# A minibinder for 5-formyltetrahydrofolate cyclo-ligase

The target is 5-formyltetrahydrofolate cyclo-ligase from Desulfovibrionaceae.

Target sequence: MPETEKDALRKRLIERRAGLSAEEVAEASEGVVSLIRTLIEWRNAGEVLLYWPVRGEIDLRPLMADLWQRGSRVLLPRCRPDQPGEMDLACATGEHELVPGAFAIMEPDADKCPPVPTCRPDIALVPGVGFDRRGNRLGFGGGYYDRLLATDALRDTLVIGVAHEFQLVDAVPVQPWDRPVHVVCTEEKLWRP

Starting binder sequence: SDLYEIFEELLEQLTDEEKIEAYEYYLSLMDGAGPLSEEEKREIMEYLIEFARELIAEREARQ

Co-folded model of the target and the binder:
Amino acid sequence: MPETEKDALRKRLIERRAGLSAEEVAEASEGVVSLIRTLIEWRNAGEVLLYWPVRGEIDLRPLMADLWQRGSRVLLPRCRPDQPGEMDLACATGEHELVPGAFAIMEPDADKCPPVPTCRPDIALVPGVGFDRRGNRLGFGGGYYDRLLATDALRDTLVIGVAHEFQLVDAVPVQPWDRPVHVVCTEEKLWRP
Amino acid sequence: SDLYEIFEELLEQLTDEEKIEAYEYYLSLMDGAGPLSEEEKREIMEYLIEFARELIAEREARQ
């Protein structure tokens, strides 16, 4: 599959997401949050990997608040611009431990939240530009979540792709090393391929 | 690390909106499967530096 075909699909979906109003994003986010809250796996999770939303991504911050309220661990990525393609994970115990990172995206404060070099989250809620009904994921850059999801540490992790309904496409181009997510959740439905 | 020091200085000159734009550009450069070689990491950093310089130049041209 040519790289230009993936790039074209990615550009179209990113443009559509960028065109959403704040109200549309909030409404979709409420839908996704409500559906995730119905999962028994969510109710039992002690450690969850999430993301901070950017540019119209589904906003999962209410789920972070749920976890903090019940004493569960919230893992968030920190960008390592000094190490492109590398992911630094850290646990935050509340919103007060988040600071703007190098790219102005909120991340755990390095002074308060040491990196967690190994983690075994019960759930990973991952963003994507697109998903298909087989759980295949089209990412922003493709590499960094794909590499994380392929590690043995996440072997037992329930991986949930979160997206707007329009980000469900007929087919996502895949490579042999790509691992599908276990669940795809949009504001309309929760799908276990 | 010398490239990262240059990039870090450029990031300090970007607005928050420009930083998010640089983030999305950064993600687009990593499109592809598999681990990045040290040479690919260096190339990504060079592209980020050039992109940040272009953002600053475009903003200054509007003044």

All structures and binding outcomes here are computed predictions, not measurements.

## Leucine in place of Asp16, phenylalanine in place of Ala33

This variant should bind less tightly than the parent sequence, which for now is the starting binder. In the binder's second helix, Asp16 rests against the target's Ala104, which leucine only grazes. In the following loop, phenylalanine trades alanine's packing on the target's Trp177 for a backbone hydrogen bond to Arg147. Either swap could be responsible, and neither is kept.

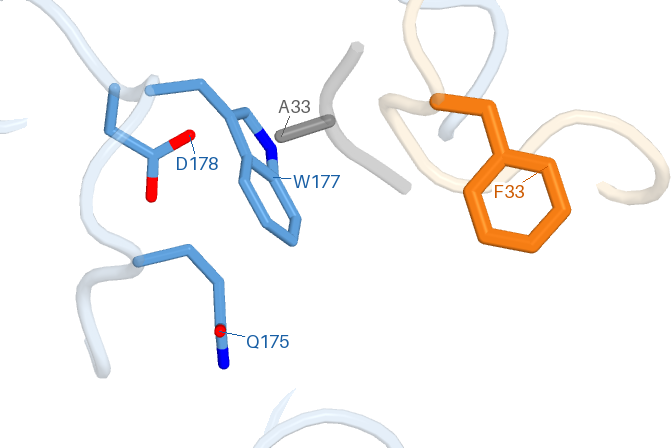
Phenylalanine in place of Ala33 near the target's Gln175, Trp177 and Asp178, with the old side chain gray, the new one orange and target residues blue. These views use one predicted model apiece and draw its polar contacts as dashes; only those that persist from model to model count as bonds in the text.

## Leucine in place of Ile20, methionine in place of Leu27

These second-helix swaps leave predicted binding essentially where it was. Ile20 lies against the target's Arg55, and leucine also reaches Val54 and Ile105. Methionine retains the contact with the target's Phe140, adding Met87 and a backbone hydrogen bond to Gly142. The extra contacts bring no net benefit, so the parent sequence stands.

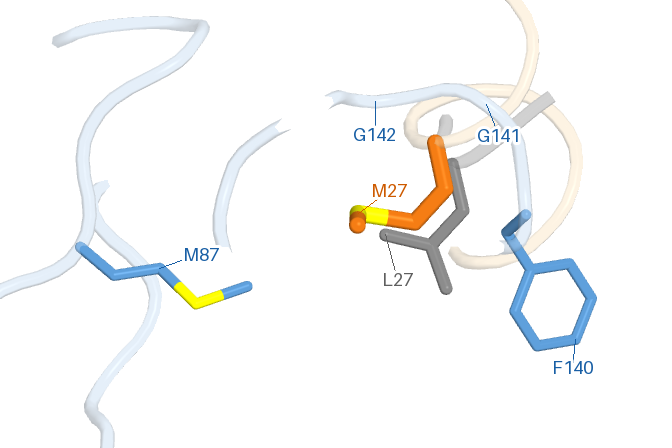
Methionine in place of Leu27, with the target's Met87, Phe140, Gly141 and Gly142.

## Proline in place of Glu24, tyrosine in place of Leu27

Predicted binding after these swaps is far worse than that of the parent sequence, and no reliable complex emerges. Glu24 ordinarily forms salt bridges with the target's Arg17 and Arg55. Proline removes that charge and tends to disrupt helices, while tyrosine may crowd the space Leu27 occupies beside the target's Phe140. Both are dropped.

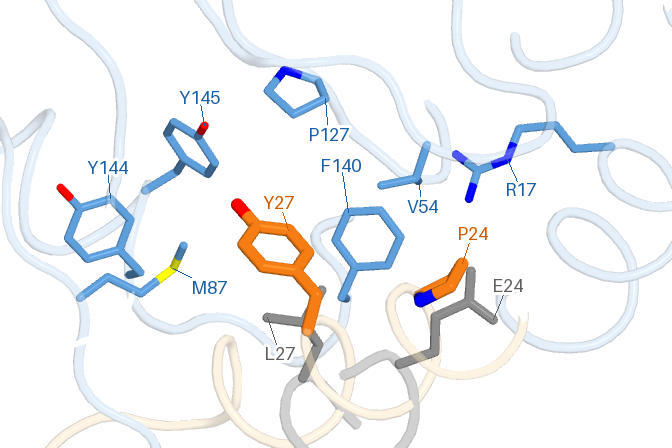
Tyrosine in place of Leu27 and proline in place of Glu24, with target residues including Arg17, Phe140 and Tyr144.

## Leucine in place of Ile20, glutamine in place of Met30

This design should bind more tightly than the parent sequence, and takes its place. Leu20 again spans the target's Val54, Arg55 and Ile105, a largely nonpolar patch suited to an aliphatic side chain. In the loop, Met30 packs on the target's Pro84 and bonds backbone to backbone with Gly143, whereas glutamine hydrogen-bonds to the backbone of Gly85. The binder's Tyr26 also gains a hydrogen bond to the target's Arg80 backbone. Since Leu20 brought no gain alongside Met27, its benefit, if any, may depend on its company.

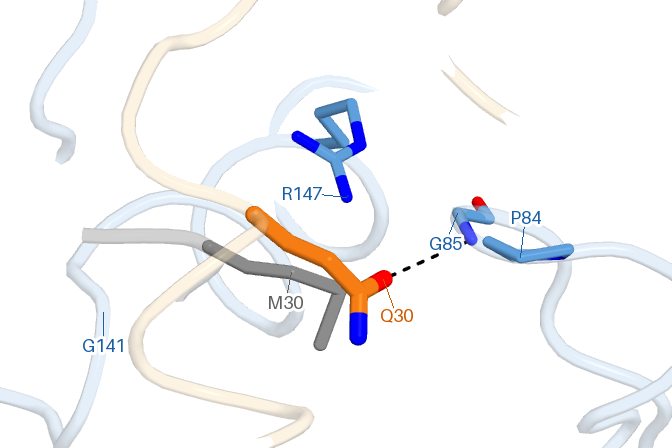
Glutamine in place of Met30, with the target's Pro84, Gly85, Gly141 and Arg147.

## Isoleucine in place of Leu20, glycine in place of Ala33

Together, these swaps push predicted binding downward and are discarded. Isoleucine gives up the target's Val54 and Ile105, keeping only Arg55. Glycine, lacking alanine's methyl group, merely brushes the target's Trp177, Asp146 and Arg147. The result fits a preference for leucine at position 20, though a looser loop could also contribute.

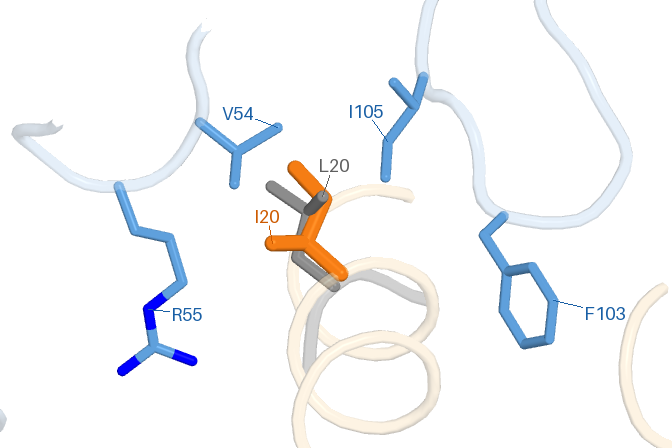
Isoleucine in place of Leu20, with the target's Val54, Arg55, Phe103 and Ile105.

## Asparagine in place of Phe7, arginine in place of Glu21, tryptophan in place of Tyr23

Modelled binding is on par with that of the parent sequence, which is retained. In the first helix, asparagine exchanges packing on the target's Phe103 for a hydrogen bond to the Pro81 backbone. Tryptophan keeps tyrosine's contacts with the target's Phe103 and Ile105 and extends to Cys79. Position 21 hardly meets the target's Arg55 with either charge. Gains may be offset by losses, including the salt bridge from the binder's Glu24 to the target's Arg17.

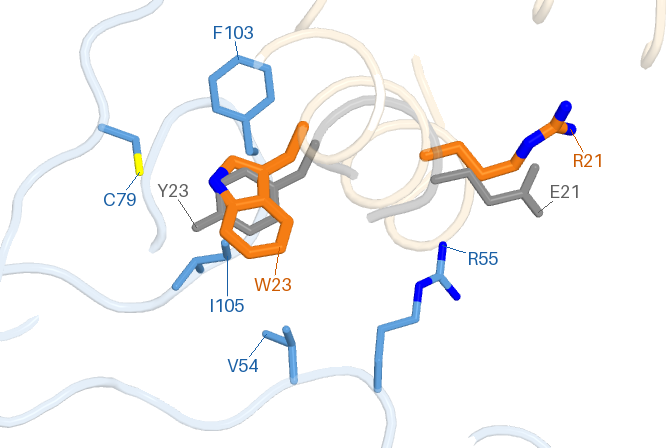
Tryptophan in place of Tyr23 and arginine in place of Glu21, with the target's Val54, Arg55, Cys79, Phe103 and Ile105.

## Arginine in place of Glu9, aspartate in place of Glu18, aspartate in place of Glu21

This variant should bind more tightly and becomes the parent sequence. Positions 9 and 18 have no lasting contact with the target before or after. The shorter Asp21 forms a salt bridge with the target's Arg55, which Glu21 only skimmed, and the binder's Glu17 gains a backbone hydrogen bond to the same arginine. Better pairing around this positive charge is a plausible cause, although no swap is tested alone.

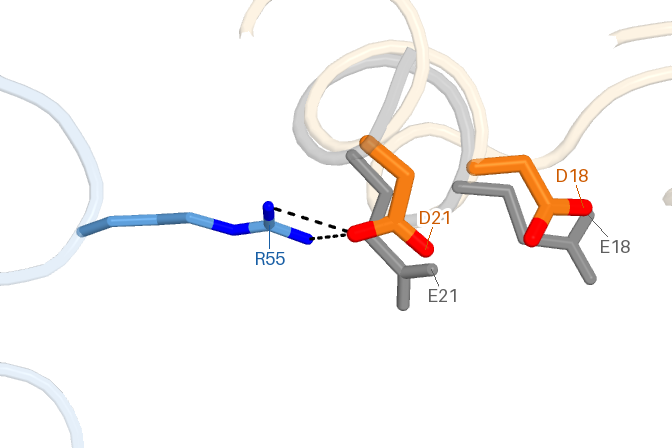
Aspartate in place of Glu21 and of Glu18, with the target's Arg55.

## Phenylalanine in place of Leu20, arginine in place of Glu24, phenylalanine in place of Leu36

These swaps drive predicted binding sharply downward, leaving no dependable pose, and none is kept. Arg24 puts a positive charge where glutamate paired with the target's Arg17 and Arg55, so repulsion is a likely factor. The rings also add bulk where Leu20 meets the target's Val54 and Ile105, and where Leu36 meets Pro84 and Gly85.

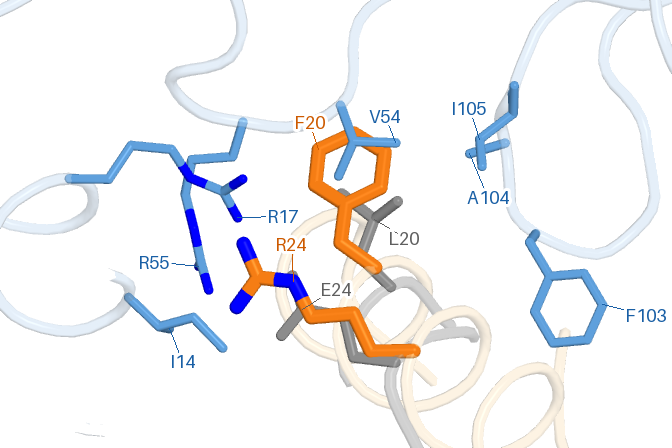
Phenylalanine in place of Leu20 and arginine in place of Glu24, with target residues including Arg17, Val54, Arg55 and Ile105.

## Proline in place of Ala33, phenylalanine in place of Leu36

Expected binding after these loop swaps matches that of the parent sequence, which stays. Proline loses the target's Trp177 and only grazes Arg147, while phenylalanine keeps Pro84 and Gly85 and adds packing on Arg147. The Trp177 contact thus seems dispensable here, and Phe36 alone is unlikely to explain the previous design's decline.

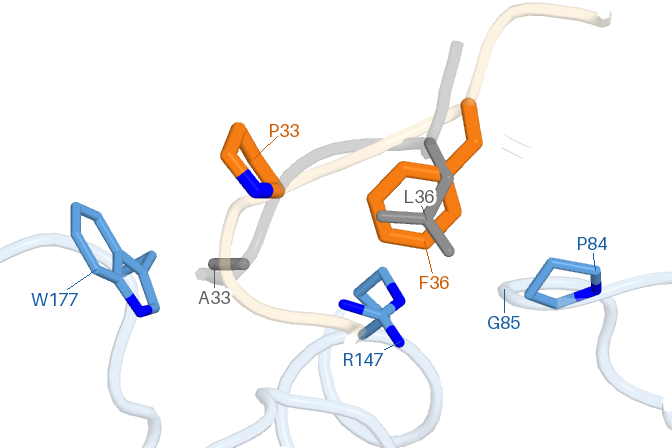
Phenylalanine in place of Leu36 and proline in place of Ala33, with the target's Pro84, Gly85, Arg147 and Trp177.

## Alanine in place of Tyr4, phenylalanine in place of Leu20, asparagine in place of Gly34

This design should bind far less tightly than the parent sequence, and its position on the target is uncertain. Alanine removes a first-helix ring that lay on the target's Pro81 and Asp82. Phenylalanine again enlarges position 20, and asparagine may restrict the loop where Gly34 passes the target's Arg147. Their effects cannot be separated, and all are dropped.

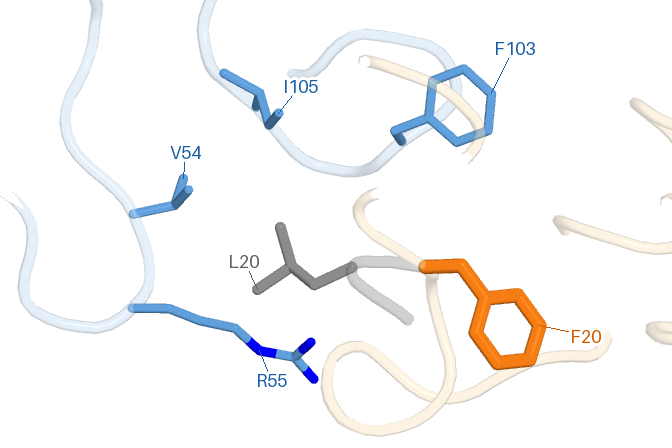
Phenylalanine in place of Leu20, overlaid on the parent sequence's pose, with the target's Val54, Arg55, Phe103 and Ile105.

## Phenylalanine in place of Glu17, glutamate in place of Asp21

The pair lowers predicted binding steeply and is not carried forward. Glu17 holds the target's Arg55 through a salt bridge and a backbone hydrogen bond, whereas phenylalanine scarcely reaches it. Glu21 preserves aspartate's salt bridge and adds packing on that arginine, so the loss of Glu17 is the likelier cause.

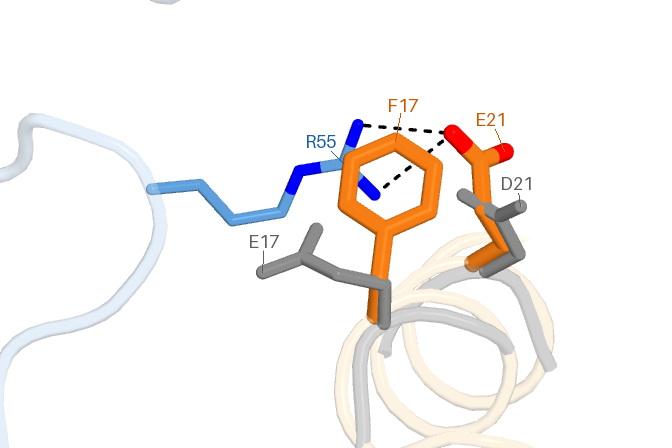
Glutamate in place of Asp21 and phenylalanine in place of Glu17, with the target's Arg55.

## Arginine in place of Glu17, leucine in place of Tyr23, alanine in place of Gly34

Computed binding is far worse than that of the parent sequence, with no trustworthy pose, so the swaps are set aside. Arg17 in the binder would bring like charge toward the target's Arg55, and leucine removes the aromatic ring lying on the target's Phe103 and Ile105. Alanine may also stiffen the loop at Gly34. Each is a possible cause.

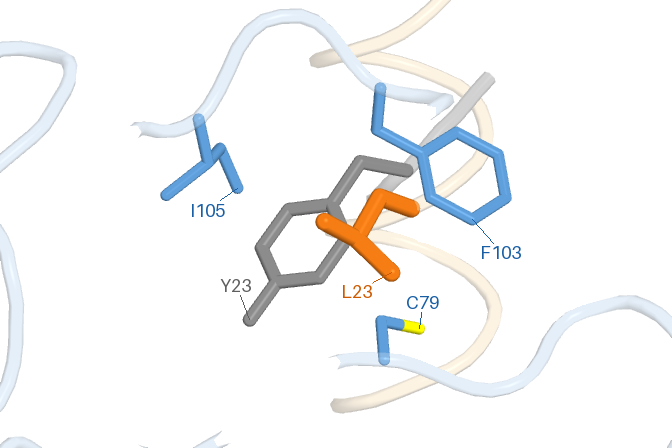
Leucine in place of Tyr23, overlaid on the parent sequence's pose, with the target's Cys79, Phe103 and Ile105.

## Asparagine in place of Asp31, tyrosine in place of Gly32

This variant should bind much less tightly, so the parent sequence is unchanged. The local contacts do not explain why. Asp31 only skirts the target's Gly141 to Gly143, whereas asparagine packs on Gly141 and hydrogen-bonds to Glu3. Tyrosine keeps glycine's backbone hydrogen bond to the target's Arg147. The binder's Gln30, however, loses hydrogen bonds to the target's Gly143 and Arg147, hinting at a shifted loop.

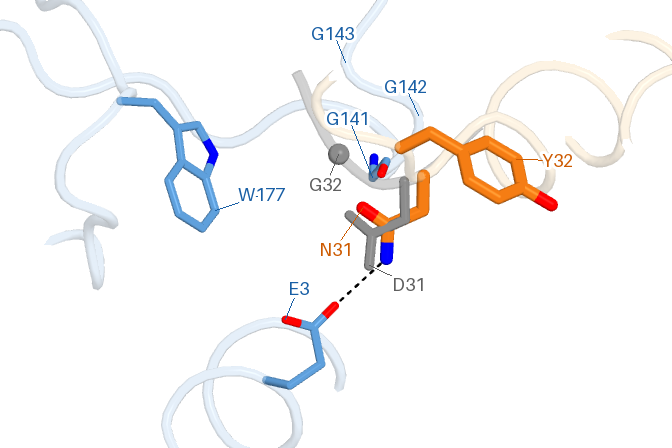
Asparagine in place of Asp31 and tyrosine in place of Gly32, with the target's Glu3, Gly141 to Gly143 and Trp177.

## Alanine in place of Leu11, phenylalanine in place of Leu20, phenylalanine in place of Tyr26

These swaps move predicted binding downward and are not kept. Alanine all but loses Leu11's contact with the target's Ala102. Phe26 keeps the target's Pro84 and Phe103 and adds Pro81, but has no hydroxyl for hydrogen bonding. Phe20 retains leucine's partners and adds the target's Ala104, so the ring can be accommodated, although every design containing it fares worse.

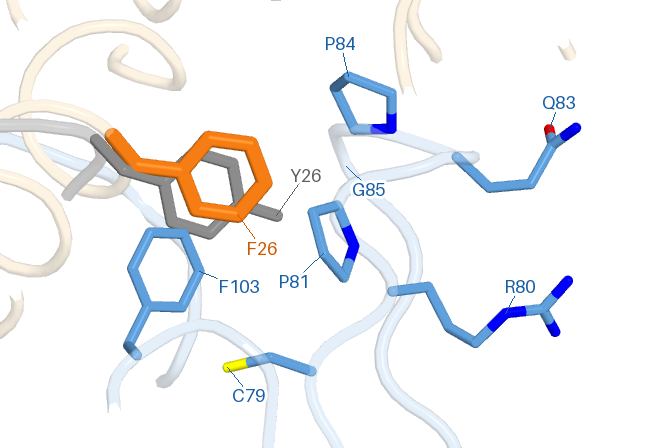
Phenylalanine in place of Tyr26, with target residues including Arg80, Pro81, Pro84 and Phe103.

## Isoleucine in place of Phe7, asparagine in place of Gln30

Predicted binding after these swaps is better than that of the parent sequence, and both are kept. Isoleucine packs on the target's Pro81, where phenylalanine lay on Phe103. The binder's Leu11 now reaches both of these residues, and its Tyr23 gains the target's Cys79. Asparagine gives up glutamine's hydrogen bonds to the target's Gly85, Gly143 and Arg147 and makes only glancing contact. Closer nonpolar packing may outweigh those losses, though neither swap is isolated.

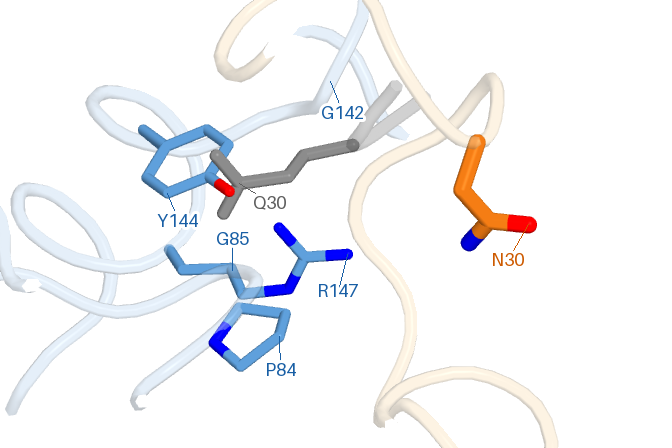
Asparagine in place of Gln30, with the target's Pro84, Gly85, Gly142, Tyr144 and Arg147.

## What the target asks of a binder

The last design is the best overall, predicted to bind far better than the start and with a confidently modelled interface. It carries Ile7, Arg9, Asp18, Leu20, Asp21 and Asn30.

Final sequence: SDLYEIIERLLEQLTDEDKLDAYEYYLSLNDGAGPLSEEEKREIMEYLIEFARELIAEREARQ

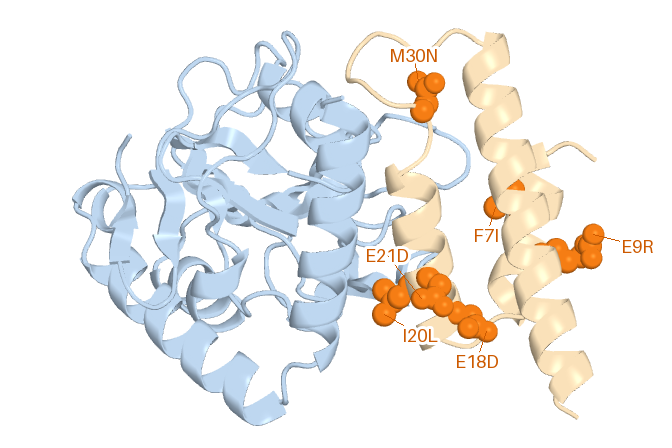
The final complex, with the target pale blue, the binder pale orange and side chains that differ from the start as orange spheres.

The predictions favor acidic side chains at binder positions 17, 21 and 24, all facing the target's Arg55, with Glu24 also reaching Arg17. They favor aliphatic residues at 7, 11, 20 and 27, against the target's Pro81, Phe103, Ile105 and Phe140 respectively. Aromatic rings suit binder positions 23 and 26 beside the target's Phe103, and Tyr26 also hydrogen-bonds to the backbone of the target's Arg80 and Pro81. The binder's loop meets the target's Gly141 and Arg147 through its backbone, and glycines at 32 and 34 appear the safest choice.

Because the swaps come in groups, the cautions are inferences. The predictions argue against removing or reversing the charge of binder residues Glu17 and Glu24, placing proline at 24 or phenylalanine at 20, and trimming Tyr4 or Leu11 to alanine.